User: What chemical problem does this site on ArsD, the arsenical resistance operon repressor from Cedecea, pose for a nanobody?

Expert: It mixes greasy helix and loop side chains with polar groups, so a binder must cover the former without stranding the latter. All structures and binding effects here are computed predictions, not experimental findings.

User: Here is the target: MSRIEIYEAAGCCATSSVNVQRSDLQWNADLDWAKQNGIAIQRYNLAKNPASFINNPIVKNVLNDVGSGALPVVLVDGVLAMSGTRPARADLARWANVPFTQDWEQHDAEPRCCTIPRQP

And the starting nanobody: QVQLQESGGGLVQAGGSLRLSCAASGNTSDIFMMGWYRQAPGKEREFVAAIYSFGLANYADSVKGRFTISRDNAKNTVYLQMNSLKPEDTAVYYCASDLGAYWGQGTQVTVSS

Co-folded model of the target and the binder:
């Protein structure tokens, strides 16, 4: 089972909009889903865990190169896997080698390319 | 090697304001984070505020909304603007880099009632 570490901003967006709260609720639901599926995730918060950022050269380098837009930074087994966006459940499942079925199979009404012949 | 020098401490009445400065010199390219800690007599040193090399800042809950940390990129200097000061803010304030890899000498802040 791969070790997933997520380095997150301190919540520097102080706006208390309902839309921001709903995005965080979805993220918490994704993390709860991961936990229920045996996917271990270690989270680090910039405000609460500054030592974890300072002591990780990969995380520091990404932040120095890109700035705060690099957060969240995701490491898988100590290697940079994603930055600047929260991983989806499919990403978490792939990294942890856990089976995952997405509702977008019902989305197959959208044609996959290369299976629609150009018919007269 | 980094040297940190604080200035701007002093005596102020409750409700007043004070601005601390921390000038960094030496091999400053190694600094990822600069911050402020404070220590009152007989108490443990506590975190106050920090600013990262990429500009993001974080604060202790006890000072949020009253203190603002900022940096001057050209001068390698970090500032702590302290507003609405309370007697419990009385302490020696220390500038630190990277969670205490380097420390300044400290500057006394005294808030009278």
């Amino acid at each position: 089972m791969s070790r997933i570490e997520i380095y997150e901003a301190a919540g520097c967006c102080a706006t208390s909009s309902v839309n921001v709260q709903r995005s965080d609720l979805q993220w918490n639901a994704d993390l709860d889903w991961a936990k229920q599926n045996g996917i271990a995730i270690q989270r680090y918060n910039l405000a609460k865990n500054p030592a974890s950022f300072i002591n990780n050269p990969i995380v520091k380098n990404v932040l120095n190169d890109v700035g705060s837009g690099a957060l969240p930074v995701v490491l898988v087994d100590g290697v940079l896997a994603m930055s600047g966006t929260r991983p989806a459940r499919a990403d978490l499942a792939r990294w942890a080698n856990v089976p995952f079925t997405q509702d977008w199979e019902q989305h197959d009404a959208e044609p996959r390319c290369c299976t629609i012949p150009r018919q007269p | 090697q980094v040297q940190l020098q604080e200035s701007g401490g002093g005596l102020v009445q409750a409700g007043g304001s004070l601005r601390l400065s921390c000038a960094a010199s030496g091999n400053t390219s190694d600094i990822f984070m600069m911050g402020w800690y404070r220590q009152a007599p007989g108490k443990e040193r506590e975190f106050v505020a920090a600013i990262y090399s990429f500009g993001l800042a974080n604060y202790a809950d006890s000072v949020k909304g009253r203190f603002t940390i900022s940096r001057d990129n050209a001068k390698n200097t970090v500032y702590l603007q302290m507003n609405s000061l309370k007697p419990e803010d009385t302490a020696v304030y220390y500038c630190a880099s990277d969670l205490g890899a380097y420390w300044g000498q400290g500057t006394q802040v005294t808030v009278s009632s």

Numbering runs sequentially along each chain, with no antibody scheme. Is there any binding benefit from Y52I?

Expert: None, it is a predicted liability. The binder's Y52, in CDR2, lies against the target's loop residue L46 and hydrogen-bonds to its backbone. Isoleucine stays greasy but lacks the ring and hydroxyl, which may be why the variant has no reliable placement.

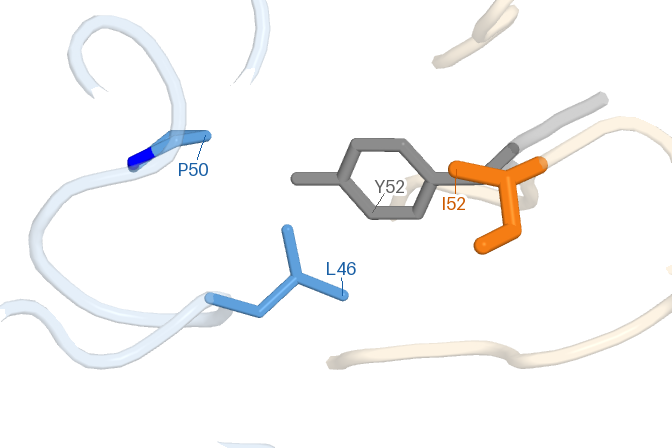
Y52I near the target's L46 and P50, with the old side chain gray, the new one orange and target residues blue. Here and below, any dashes link polar atoms that lie close in one sampled model; a bond that most other predictions lack is treated as absent in the text.

User: Does a variant with Y52W, D98A and L99Q bind less well than the running best?

Expert: Yes, less well in the prediction, and its position is uncertain. Besides replacing the tyrosine, it alters CDR3, where D98 touches the target's I54 and L99 covers P50, A51 and I54. Polar glutamine seems ill suited there, but no edit can be blamed alone.

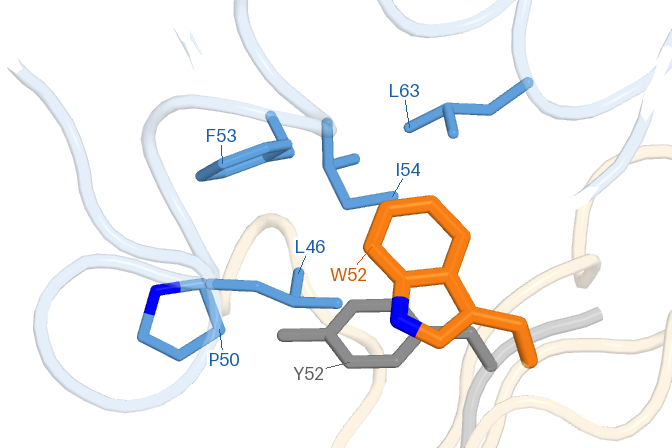
Y52W near the target's L46, P50, F53, I54 and L63.

User: Were the binder to carry F32I, L56P and D98S, how would it fare?

Expert: Likely worse than the running best, with no dependable docking. In CDR1, F32 rests on the target's I54, K60, L63 and N64, while the binder's L56 meets L46. Isoleucine may fit poorly, proline may distort CDR2, or serine may cover I54 less well.

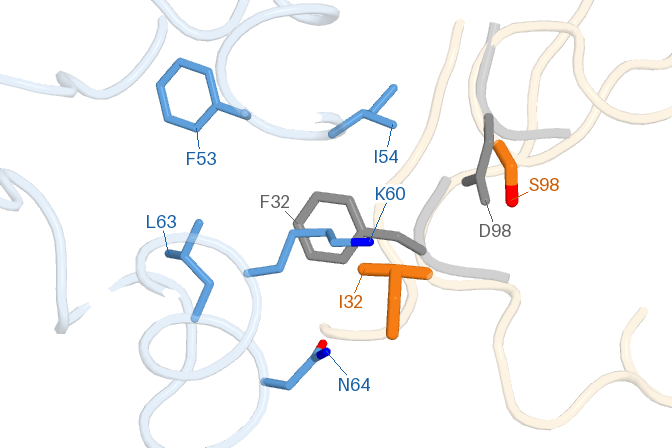
F32I and D98S, laid onto the earlier pose, near the target's I54, K60, L63 and N64.

User: Can the M33L variant out-bind the running best?

Expert: Yes, by prediction it can, so L33 is carried forward. Both side chains touch the target's I54, and the binder's F54 now also reaches L46. Leucine is less flexible than methionine and may seat the neighbouring loops better.

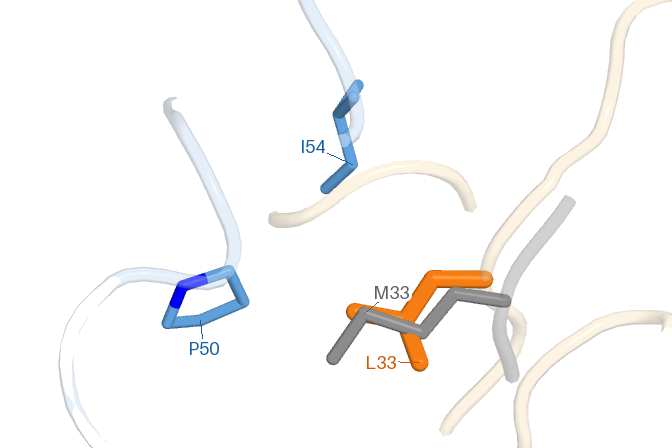
M33L beside the target's P50 and I54.

User: Does L99R bring any binding benefit?

Expert: None, it is a large predicted liability, and the complex is left unresolved. Leucine covers the target's nonpolar P50, A51 and I54. Arginine would presumably put a charge there with nothing to pair with.

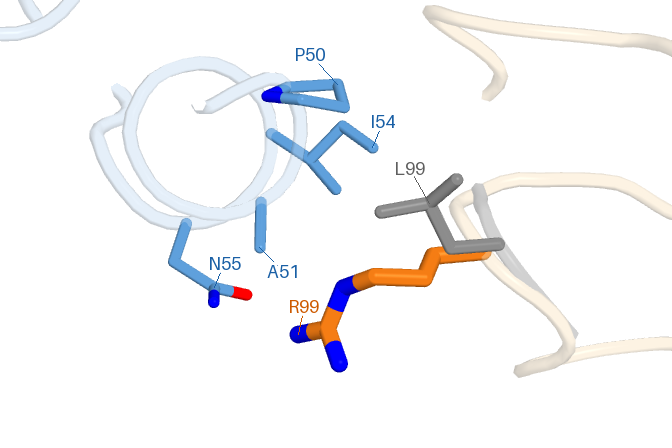
L99R, laid onto the earlier pose, near the target's P50, A51 and I54.

User: Do F32Y, L33G and L56F together bind less well than the running best?

Expert: Yes, the prediction is far worse, with no trustworthy placement. Tyrosine adds a hydroxyl where F32 now also meets the target's F53, glycine removes the side chain touching I54, and phenylalanine adds bulk beside L46. Any of these could contribute.

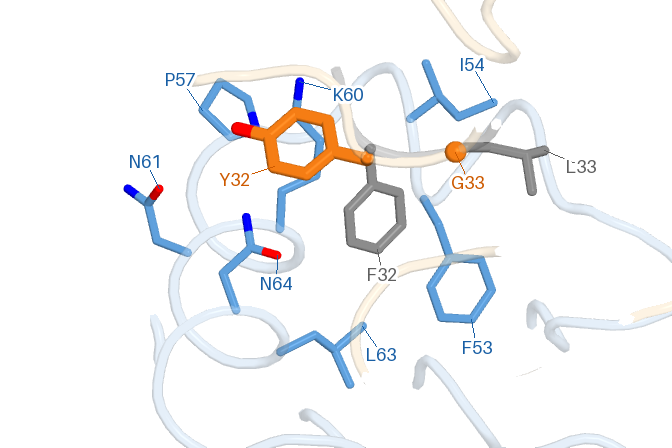
F32Y and L33G, laid onto the earlier pose, near the target's F53, I54, K60 and L63.

User: How would the binder fare with F32L alone?

Expert: Likely on par with the running best, which stays. Leucine keeps the target's K60, L63 and N64 but loses F53 and I54. Meanwhile K60 gains a hydrogen bond from the binder's D30 backbone and a salt bridge with D98, perhaps offsetting the lost packing.

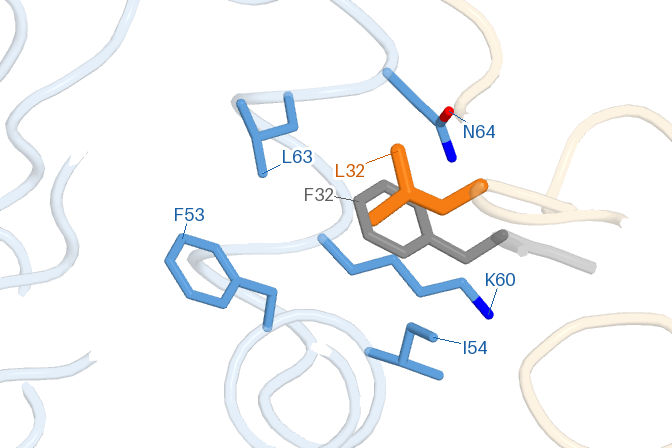
F32L among the target's F53, I54, K60, L63 and N64.

User: Can D30W, F32S and L99W out-bind the running best?

Expert: No, the variant is predicted to fall far short, and where it sits is unclear. The binder's D30 only grazes the target's K60. Serine likely strips away the nonpolar cover of F32, and tryptophan may crowd the patch under L99, though the effects are inseparable.

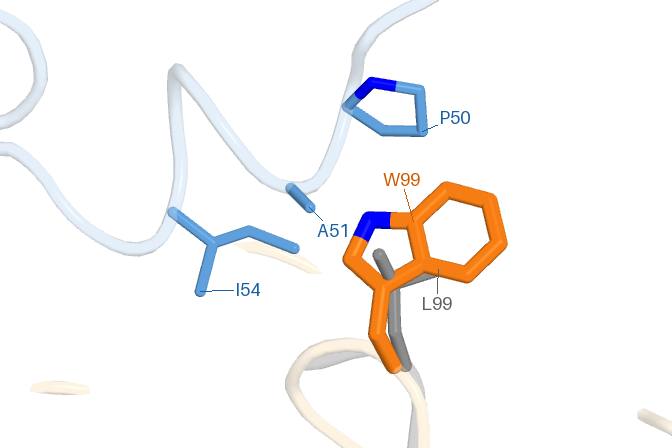
L99W, laid onto the earlier pose, near the target's P50, A51 and I54.

User: Is there any benefit from combining F32L, M34T and L56F?

Expert: Yes, a large predicted benefit, and all three are carried forward. L32 meets the target's F53, I54, K60 and L63, and F56 extends from L46 to A10 and A47. The binder's D30 backbone hydrogen-bonds to K60 and N64, and its N58 to the A47 backbone. Neither M34 nor T34 holds a steady target contact. Since F32L alone ties, the gain presumably needs at least one of the other edits.

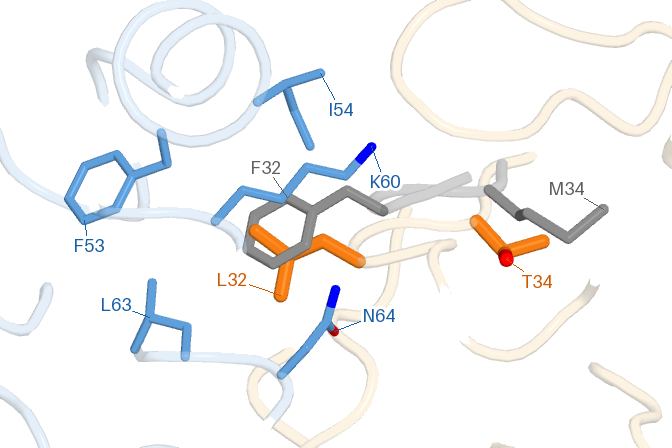
F32L and M34T, with the target's F53, I54, K60, L63 and N64.

User: Does a variant with F56E, A57T and N58I bind less well than the running best?

Expert: No, it is predicted to bind better and becomes the running best. E56 keeps only the target's L46, and position 57 has no stable contact before or after. I58 trades the hydrogen bond to A47 for nonpolar contact with A47 and P50. That may suit these greasy residues, but no variant isolates it.

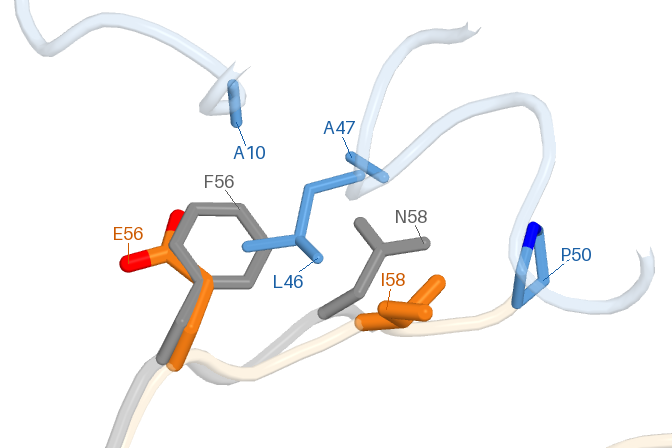
F56E and N58I near the target's A10, L46, A47 and P50.

User: Were the binder to carry Y52S, how would it fare?

Expert: Likely far worse. Serine has a hydroxyl but apparently lacks the reach: the bond to the target's L46 backbone disappears, and L46 is hardly brushed. New contacts, from the binder's F54 to L71 and from E56 to the A10 backbone, do not compensate.

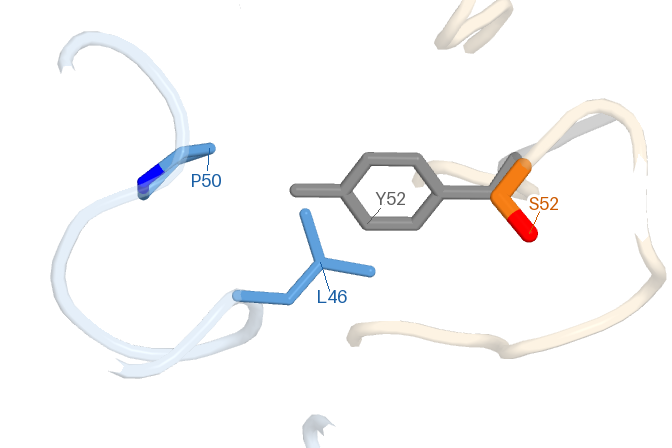
Y52S near the target's L46 and P50.

User: Can restoring starting residues through L32F, L33M and I58N out-bind the running best?

Expert: No, it falls far short in the prediction. F32 adds the target's L46 and F53, M33 still meets I54, and the binder's S53 bonds to N64. But N58 loses P50 and only skims A47, while the D30 backbone bonds and D98 salt bridge vanish. Broader contact at one position may cost polar bonds nearby.

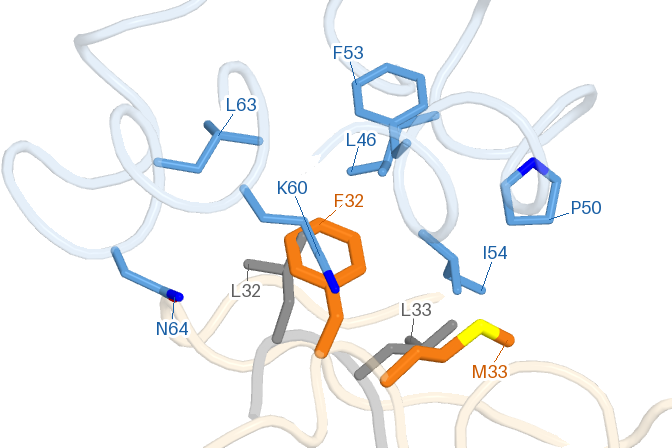
L32F and L33M near the target's L46, F53, I54, K60 and L63.

User: Is there any benefit from D30H, L32T and D98L?

Expert: None, they are a large predicted liability, with no convincing docked structure. Leucine cannot replace the D98 salt bridge to the target's K60, and threonine offers I54 and L63 less nonpolar surface. D30 bonds through its backbone, so histidine's effect is harder to infer.

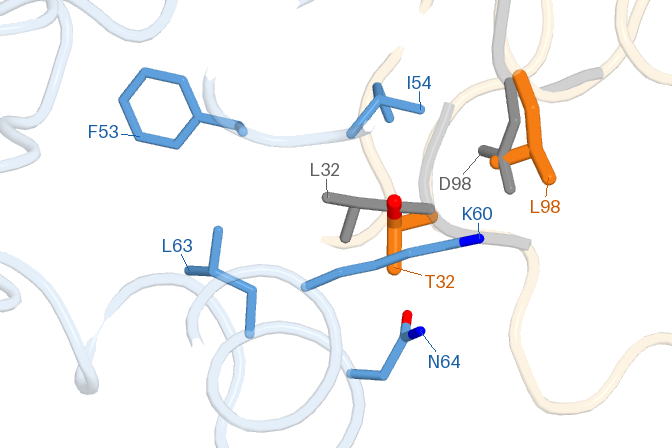
L32T and D98L, laid onto the earlier pose, near the target's I54, K60 and L63.

User: Do L32F, Y52F and L99A bind less well than the running best?

Expert: Yes, far less well by prediction. F52 still touches the target's L46 but, lacking a hydroxyl, loses the hydrogen bond. A99 gives up P50 and A51 and scarcely reaches I54. F32 adds F53 and N64, and the binder's S53 bonds to N64, yet the D30 bonds and D98 salt bridge again disappear. Several losses may add up.

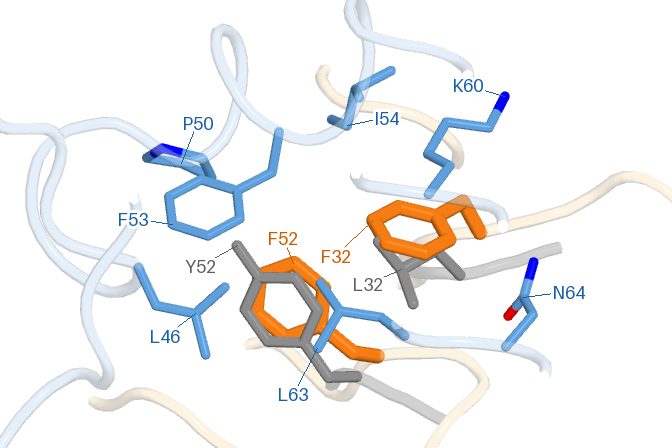
L32F and Y52F near the target's L46, F53, I54, K60, L63 and N64.

User: How would the binder fare with L33V?

Expert: Likely far worse, without a credible placement. Leucine and methionine both reach the target's I54. Valine is shorter and branches next to the backbone, suggesting that length and shape matter as well as greasiness.

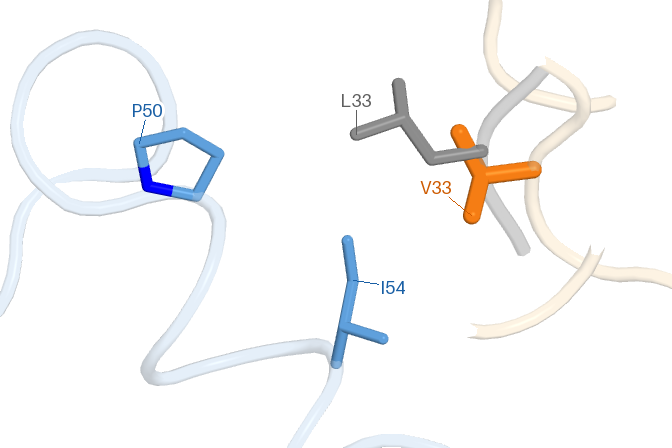
L33V beside the target's P50 and I54.

User: Can the D30E variant out-bind the running best?

Expert: No, it is a predicted tie, so D30 stays. Both residues hydrogen-bond to the target's K60 and N64 through their backbone, which plausibly makes the extra side-chain length unimportant.

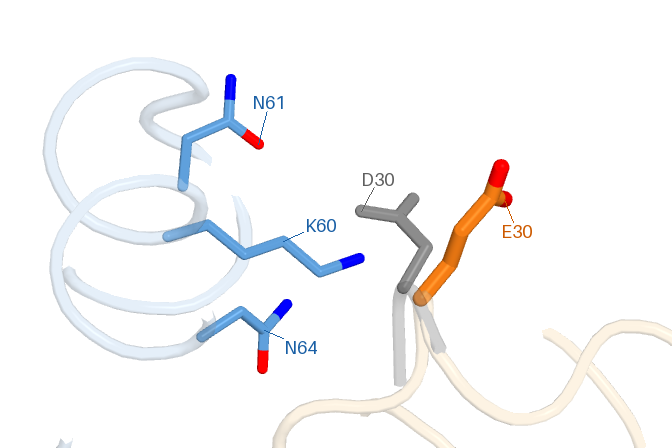
D30E near the target's K60, N61 and N64.

User: Which design is best overall?

Expert: The one carrying F32L, M33L, M34T, L56E, A57T and N58I. It has a confidently modelled interface and is predicted to bind far better than the start.

Its sequence is: QVQLQESGGGLVQAGGSLRLSCAASGNTSDILLTGWYRQAPGKEREFVAAIYSFGETIYADSVKGRFTISRDNAKNTVYLQMNSLKPEDTAVYYCASDLGAYWGQGTQVTVSS

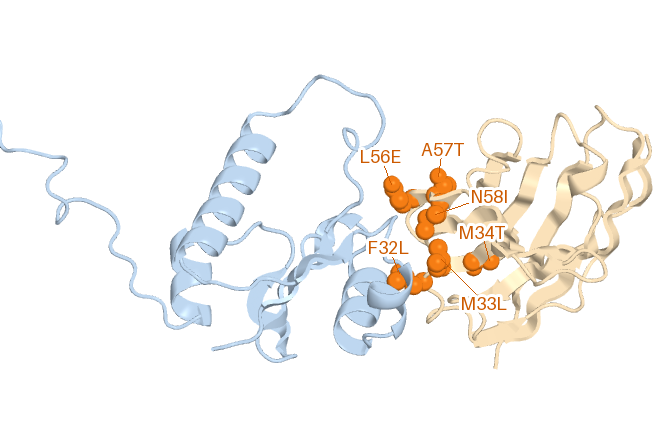
The final complex, with the target pale blue, the binder pale orange and side chains that differ from the start as orange spheres.

User: What does this target want from a binder?

Expert: The predictions favor leucines at binder positions 32, 33 and 99 around the target's I54, with L99 also covering P50 and A51. They favor tyrosine at 52, which both covers L46 and bonds to its backbone. The target's K60 pairs with an acid at 98 and, along with N64, with the backbone at 30, where aspartate or glutamate serves.

The binder's F54, never edited, covers L46, L63, G67 and S68. Position 56 accommodates varied side chains, and I58 appears to suit A47 and P50, although its support comes only from combined edits.

The clearest things to avoid are isoleucine or serine at 52, valine at 33 and arginine at 99, each predicted to weaken binding on its own.